Designing an antibody against the mRNA interferase RelE/StbE

How does an antibody hold a surface where a strand runs beside a helix, and leucines lie among charged side chains? Backbone groups need well-aligned hydrogen bonds, nonpolar groups need burial, and charges must be paired or left in water. This is the problem posed by our site on the mRNA interferase RelE/StbE from Actinomycetes. All structures and changes in binding here are predictions, not measurements.

Target sequence: MSGWHLEITRDALKTLGKIDKPMRRRLQTAIDNLADNPRPNGVVALTSEPGYLRLRVGDYRVIYRVEDERLVVVVVDLGHRREIYDR

Starting antibody Fv: VH: EVQLVESGGGLVKPGGSLRLSCAASGFNISWNPMHWVRQAPGKGLEWVSSIITVLSIIYYADSVKGRFTISRDNSGNSLFLQMNSLRVEDTAVYYCARTSFDTISLRNGNDADNWGQGTLVTVSS VL: QSVLTQTPSASGTPGQRVTISCSGSRSNIGRNDVYWFQQFPGAAPQLLIYRNNNRPSGVPARFSGSKSDTSASLAISGLRSEDEAHYYCAAGDSSLRESVFGGGTKVTVL

Modelled complex:
């Protein structure tokens, strides 16, 4: 059974690359797991931006959407919880 | 502007080794998926390997798994392909390629939009 | 031994519409985006169509891509002599965990 495909925006990828290695590895693992389960327990749907989901990884947040017709998860933003919406 | 320049091809005997290099300019290799694709003389394209650099996700075609290693040097802005245990069927022009789209696939490398001009590898007795 | 099956050749006169087919399976075209590459003799491939039906900047509108089920098509409307080249389809394959190409189609302008 094939899982979902992962896509990431360039901006999110650049942000991920600037995060310290231990936290980057945790974020990468959490993002990779979305390919097997795009709606894990504890994920929150954003009420102010319908269609987007938020995944918590420590003090960081991953903002993504699920495109069911393409079987794709698109990571569109990530960052520290205090900075995620100021971008 | 954006350029990819492959080097390191040549004539090698079966069982030998070669290391291909791809010098990138006009962009930072760290933020782009990078690929090796090969084309045997008179034949079609064959994907070889991809690396999603910031995520350290690496893919290999089954035909090269265990023999080829993709790597990068971010400070030198270069991509490499170490080819060991070479076989006659590895004879091909090897292209370096990158993906530059705003949304980047993390599971495959068939979306390359910039290609180098290639370097010829000939594996022959 | 391409995983994706392409018609090996296609031809037309200037102004005609030429269609190139690319046949795959659920594990590749059925679940993954399709890409098309154009290759002139002696040159590196160039991306022609990405994510099924999108054209990169600089690719003329007469090139169009489509996908249905496990098959994809590239159409060239208003064929021109400069369109004579090899065309390759490509997709990821979820079962193989590889990128796969078609065997290529040589387009000849008569």
């Amino acid at each position: 059974m094939s899982g979902w495909h992962l896509e990431i925006t360039r901006d999110a990828l650049k942000t991920l690359g600037k995060i310290d290695k231990p936290m980057r590895r945790r974020l990468q693992t959490a993002i990779d797991n979305l390919a097997d389960n795009p709606r894990p327990n504890g994920v929150v749907a954003l009420t102010s931006e319908p269609g987007y989901l938020r995944l918590r990884v420590g003090d960081y947040r991953v903002i993504y959407r699920v495109e069911d017709e393409r079987l794709v998860v698109v990571v569109v933003d990530l960052g520290h919880r205090r900075e995620i919406y100021d971008r | 502007e954006v350029q990819l320049v492959e080097s390191g091809g040549g004539l090698v005997k079966p069982g030998g080794s070669l290391r291909l290099s791809c010098a990138a300019s006009g962009f930072n290799i760290s933020w782009n998926p990078m690929h090796w694709v090969r084309q045997a003389p008179g034949k079609g394209l064959e994907w070889v390997s991809s690396i999603i650099t910031v995520l350290s996700i690496i893919y290999y075609a089954d035909s090269v798994k265990g023999r080829f290693t993709i790597s990068r040097d971010n400070s030198g802005n270069s991509l490499f392909l170490q080819m060991n245990s070479l076989r006659v069927e590895d004879t091909a022009v090897y292209y370096c390629a990158r993906t530059s789209f705003d949304t980047i696939s993390l599971r495959n490398g068939n979306d390359a939009d910039n290609w180098g001009q290639g370097t010829l590898v000939t594996v022959s007795s | 031994q391409s995983v994706l099956t392409q018609t090996p050749s296609a031809s037309g006169t200037p102004g005609q519409r030429v269609t190139i087919s690319c046949s795959g399976s659920r594990s590749n075209i059925g679940r993954n985006d399709v890409y098309w590459f154009q290759q002139f003799p002696g040159a590196a491939p160039q991306l022609l169509i990405y994510r099924n039906n999108n054209r990169p900047s600089g690719v003329p509108a007469r090139f169009s891509g489509s996908k249905s089920d496990t098959s994809a098509s590239l159409a060239i409307s208003g064929l021109r002599s400069e369109d004579e080249a090899h065309y390759y389809c490509a997709a990821g394959d979820s079962s193989l965990r590889e990128s796969v190409f078609g065997g290529g189609t040589k387009v000849t302008v008569l």

Numbering is sequential along each chain. Antibody residues are labelled VH or VL, and unlabelled residues belong to the target. In the starting model, CDR-H3 runs along the target strand, with VH L106, VH I104 and VH D102 making backbone hydrogen bonds to L6, I8 and R10. CDR-H1 and CDR-H2 cover the helical surface around L13 and G17, while CDR-L1 reaches H5 and R70. Each candidate is compared with the reference, the best design so far.

We begin with VH I104H, which is predicted to bind far more loosely than the reference. The isoleucine pairs its backbone with I8 and lies against R10, whereas the histidine variant cannot be placed reliably. A flat, polar ring probably fits poorly in the space of a branched hydrocarbon.

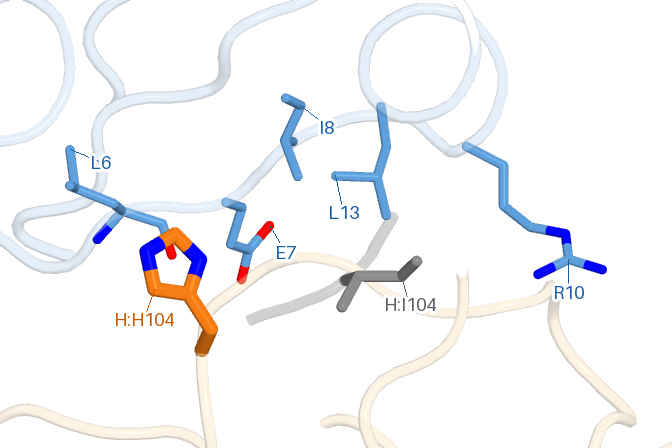
VH I104H overlaid on the reference pose near I8, R10 and L13, with the old side chain gray, the new one orange and target residues blue. Only one of the repeated predictions is pictured each time, with dashes for its possible hydrogen bonds; the text follows the consensus of the predictions, so the two can differ.

The VH W31D variant, modelled with the target, seems about equal as a binder. The tryptophan in CDR-H1 rests on K14 and G17. Aspartate gives up that packing for a backbone hydrogen bond to R10, and VH L55 loses its hold on Q28. The gains and losses may roughly cancel, and the reference is unchanged.

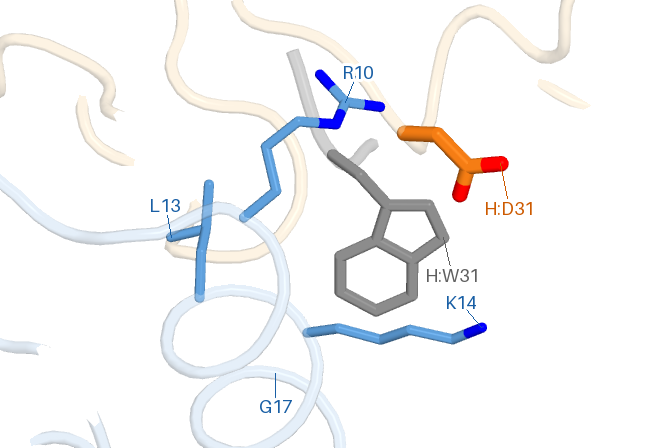
VH W31D with target R10, L13, K14 and G17.

With VH I104S, predicted binding is diminished, and the pose is uncertain. Serine still has the backbone atoms to pair with I8, but little side chain to lay against R10. This suggests that the strand pairing needs nonpolar support.

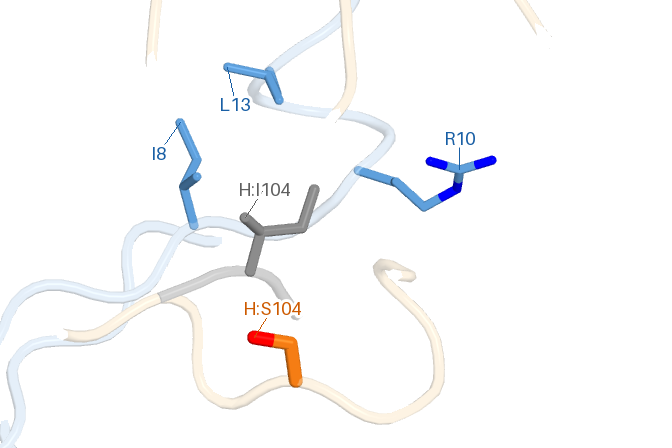
VH I104S overlaid on the reference pose beside I8, R10 and L13.

Against the reference, VH N32E + VH L55H + VH I57S + VL S94Q is expected to bind worse. Three of the original residues only graze the target, but VH L55 nestles against L13, L16 and Q28 and hydrogen-bonds to Q28 through its backbone. Losing that leucine is a plausible cause, though with simultaneous mutations and no dependable pose we cannot assign blame.

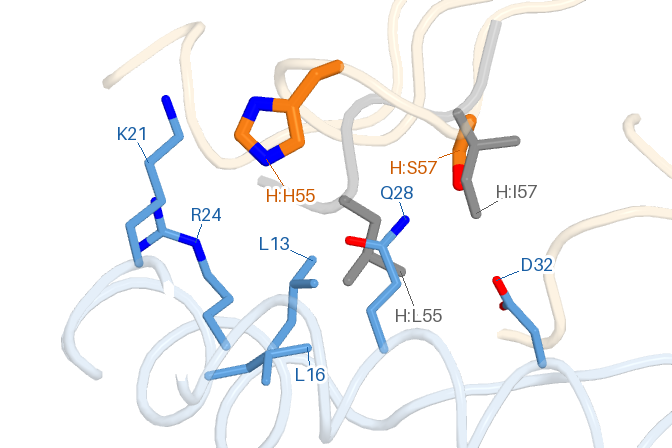
VH L55H and VH I57S overlaid on the reference pose near L13, L16, R24 and Q28.

For VH V54Y, the prediction is weaker binding. The valine in CDR-H2 sits on L13 and G17, where the absence of a glycine side chain allows a close approach to the helix. The variant has no well-defined pose, perhaps because tyrosine is too large for that fit.

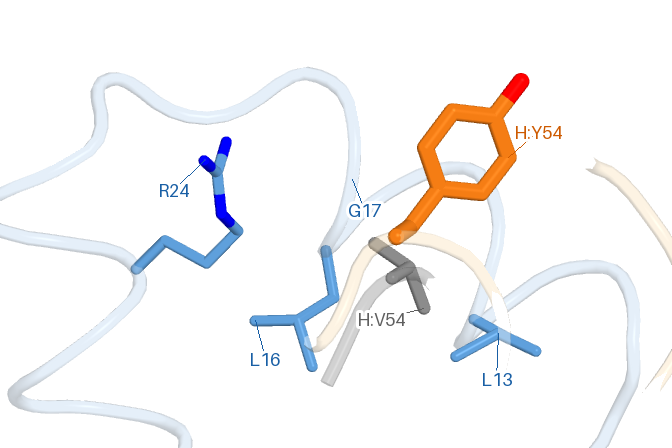
VH V54Y with target L13, L16, G17 and R24.

The next candidate is VH L55T + VH D102N + VH R107I + VL D33N, and it is computed to be a far looser binder. It shortens the leucine on the helix, alters the residue whose backbone pairs with R10, and replaces a marginally engaged arginine. It also removes the charge of VL D33, which bridges to R70 but lies near the like-charged E7. No convincing pose emerges, and these effects cannot be separated.

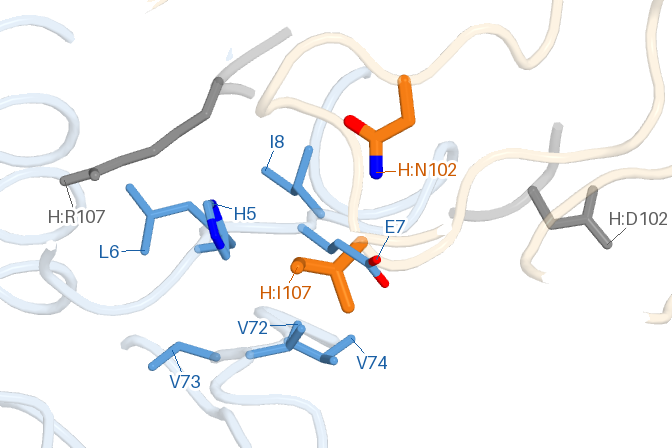
VH R107I and VH D102N overlaid on the reference pose near H5, L6, E7 and I8.

The VH S100K + VH F101Q + VH D102Y + VH T103N variant appears weaker in the model. This stretch of CDR-H3 brushes R10, bonds to its backbone and rests against E7, but the variant's placement is unclear. Adding a lysine and removing an aspartate beside an arginine could be electrostatically costly, although no single mutation is isolated.

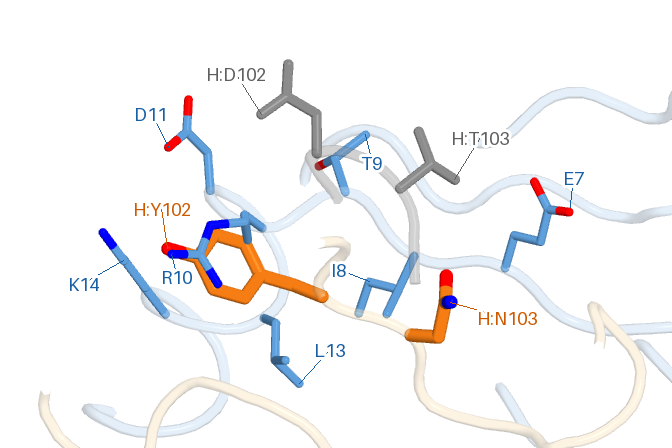
VH D102Y and VH T103N overlaid on the reference pose near E7, T9, R10 and D11.

With VH I104L, predicted binding falls, and the arrangement against I8 and R10 is no longer reliably recovered. Leucine is just as large and nonpolar as isoleucine, so those properties seem insufficient. Taken with histidine and serine, it points to shape: isoleucine branches at the beta carbon, which favors an extended backbone.

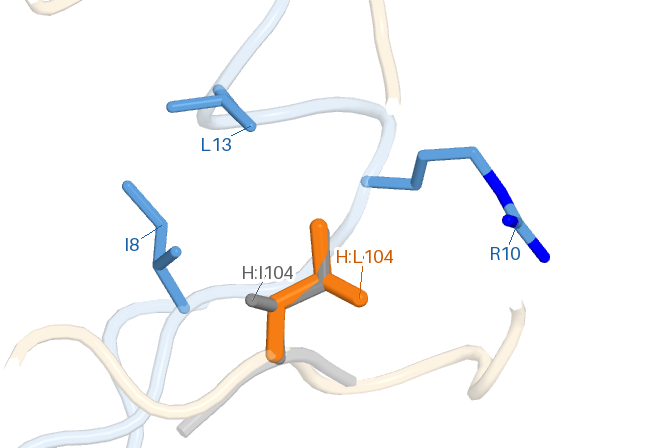
VH I104L with target I8, R10 and L13.

Relative to the reference, VH F101I is expected to bind worse. The phenylalanine makes only glancing contact with R10, and the isoleucine variant settles into no trustworthy pose. So slight a contact does not explain the loss.

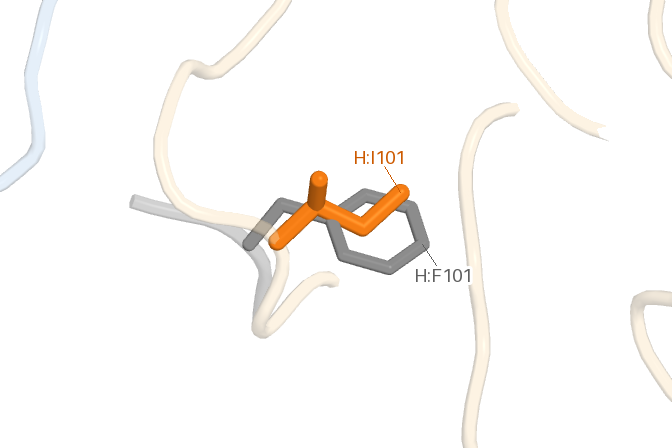
VH F101I, with no target residue close enough to be drawn.

For VH F101S, the prediction is far stronger binding. The glancing contact becomes a hydrogen bond from the VH S101 backbone to R10. VH W31 also gains a backbone bond to R10 while leaving G17, VH I52 meets L13, and VH L55 reaches R24. A small polar residue may let the loop settle around the arginine in a way that phenylalanine and isoleucine do not. This candidate becomes the reference.

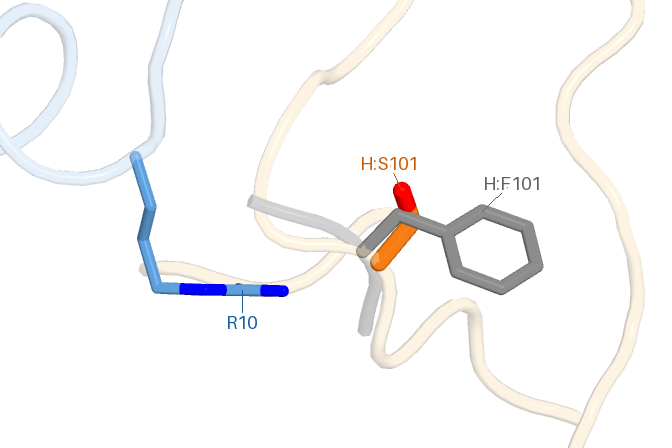
VH F101S with target R10.

We turn to VH S105N, which is predicted to bind about as tightly as the new reference. Both side chains merely skim L6 and E7. VL R31 gains a hydrogen bond to H5, while VH L55 slips off R24. The position seems to tolerate either small polar residue, and the reference keeps serine.

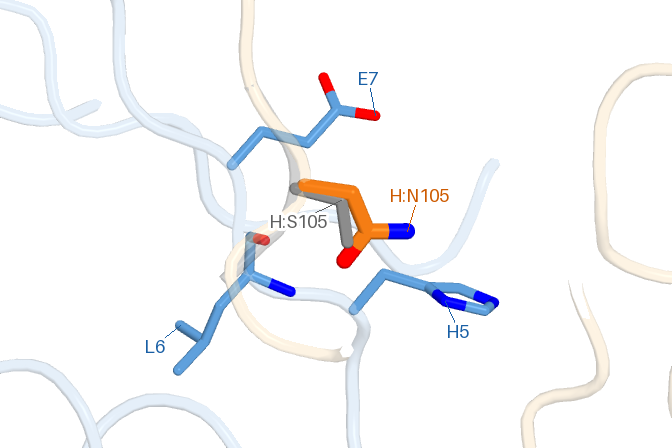
VH S105N with target H5, L6 and E7.

Modelled in the complex, VH L106R appears to be a much weaker binder. The leucine pairs with the L6 backbone and packs against L6 and I8. Arginine yields no credible pose, probably because it brings a charge onto a nonpolar patch, where shedding water is expensive.

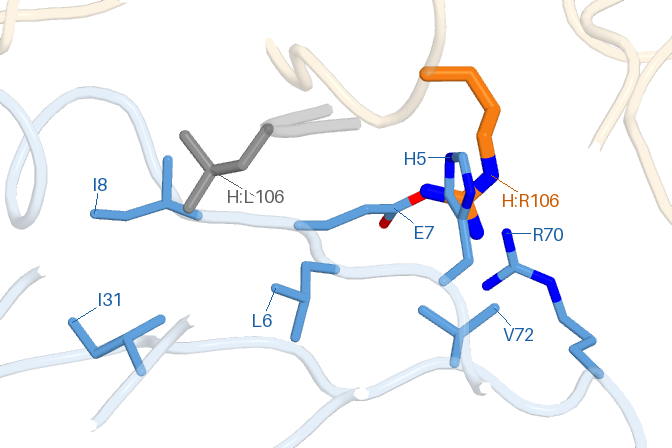
VH L106R overlaid on the reference pose near L6, I8, I31 and V72.

With VH R107T, predicted binding is enhanced. The arginine forms a salt bridge with the target's D32, whereas threonine packs against L6 and hydrogen-bonds to its backbone. VH N108 now engages H5 and VH W31 returns to G17, though VH L55 loses contact with R24. Closer contact along the strand is apparently worth more than the ion pair, and the mutation is carried forward.

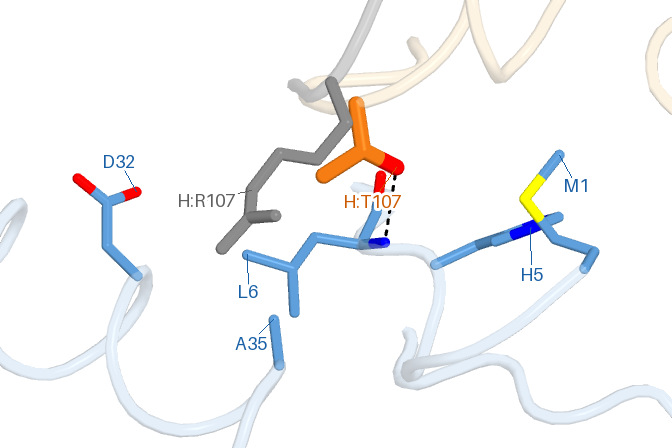
VH R107T with target H5, L6, D32 and A35.

Compared with this reference, VH N108I is computed to bind worse. The asparagine touches H5 and hydrogen-bonds to it, but isoleucine finds no lasting partner. VH T107 and VH W31 lose packing on L6 and G17. VL D33 gains a salt bridge to R70, alongside like-charge approaches of VL D33 to E7 and VL R51 to R70. Losing the amide may loosen this end of the loop.

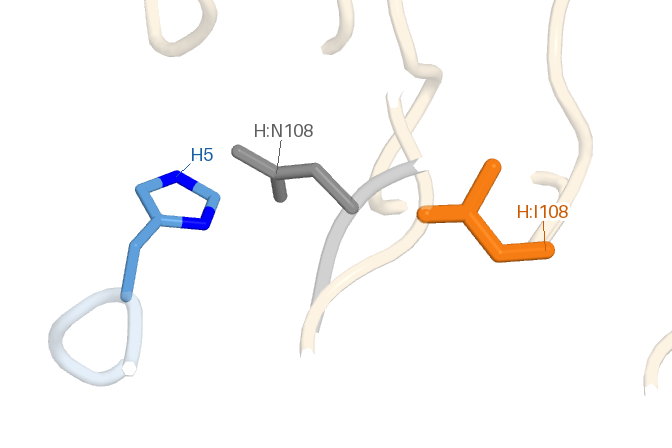
VH N108I with target H5.

For VH S105W, the prediction is much weaker binding, with no reliable pose. Serine sits lightly beside L6 and E7, between two residues that pair with the strand. Since asparagine is tolerated, the likely difficulty is the bulk of the indole ring.

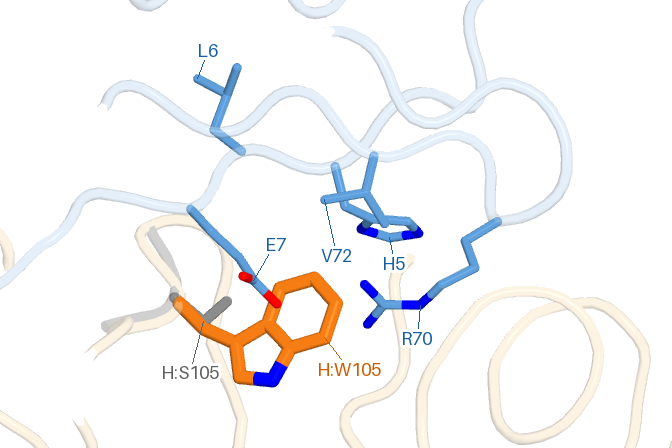
VH S105W with target H5, L6, E7, R70 and V72.

Now consider VH D111V, which is predicted to bind more tightly than the reference. Neither residue stays in contact with the target, so the contacts offer no explanation. An effect on CDR-H3 conformation or charge is possible. The valine is carried forward.

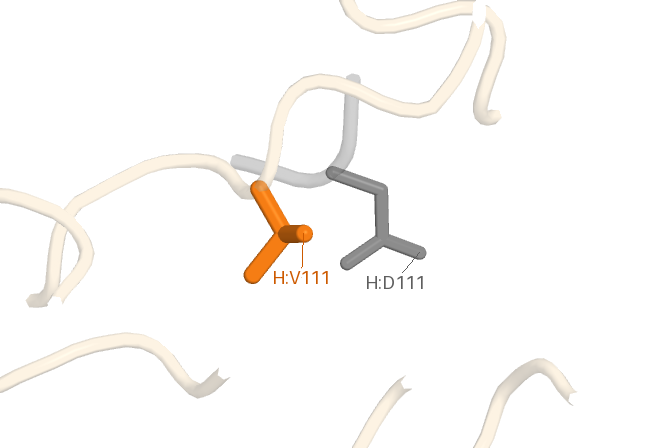
VH D111V, with no target residue close enough to be drawn.

The VH T103I + VH S105N + VH G109P + VL E98A variant looks stronger in the model. Where threonine only brushes the strand, VH I103 packs on E7 and T9. VH N105 gives up the hydrogen bond that serine makes to H5 in this reference, and the other two positions stay off the target. VH I104 gains packing on I8 and VH I52 on L13, while VH T107 shifts its packing from L6 to H5 and VH N108 releases H5. Added nonpolar contact may help, as may a stiffening proline, but the credit belongs to the group, which is kept.

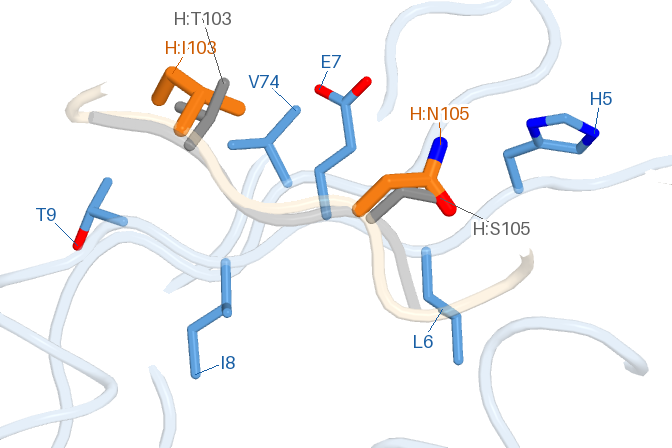
VH T103I and VH S105N with target H5, L6, E7, I8 and T9.

This candidate is the best overall. It has a confidently modelled interface and is predicted to bind far better than the start, carrying VH F101S + VH T103I + VH S105N + VH R107T + VH G109P + VH D111V + VL E98A.

Final design: VH: EVQLVESGGGLVKPGGSLRLSCAASGFNISWNPMHWVRQAPGKGLEWVSSIITVLSIIYYADSVKGRFTISRDNSGNSLFLQMNSLRVEDTAVYYCARTSSDIINLTNPNVADNWGQGTLVTVSS VL: QSVLTQTPSASGTPGQRVTISCSGSRSNIGRNDVYWFQQFPGAAPQLLIYRNNNRPSGVPARFSGSKSDTSASLAISGLRSEDEAHYYCAAGDSSLRASVFGGGTKVTVL

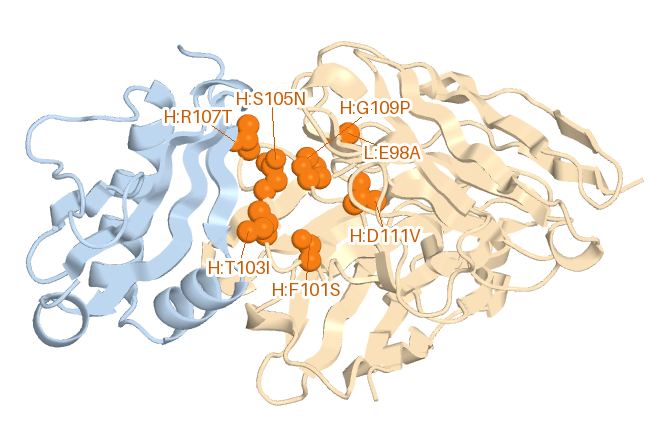
The final complex, with the target pale blue, the antibody pale orange and side chains that differ from the start as orange spheres.

What does this target want? The predictions favor a CDR-H3 that pairs with the backbone of L6, I8 and R10, supported by isoleucine at VH 104, leucine at VH 106 and threonine at VH 107. They favor small polar residues at VH 101 and VH 105. In the final model, the backbones of VH S100 and VH S101 bond to R10, and VH D102 adds a salt bridge to it. Isoleucine at VH 103 and valine at VH 111 accompany predicted gains, the former only within a group.

On the helical surface, the models place the aliphatic VH I52, VH V54 and VH L55 around L13, with VH W31 over K14 and G17, although aspartate does about as well at that position. VL R31 holds the far end through hydrogen bonds to the backbone of G3, R70 and L71. The predictions argue against large rings at VH 54 and VH 105, a positive charge at VH 106, isoleucine at VH 101 or VH 108, and even the conservative exchange of isoleucine for leucine at VH 104.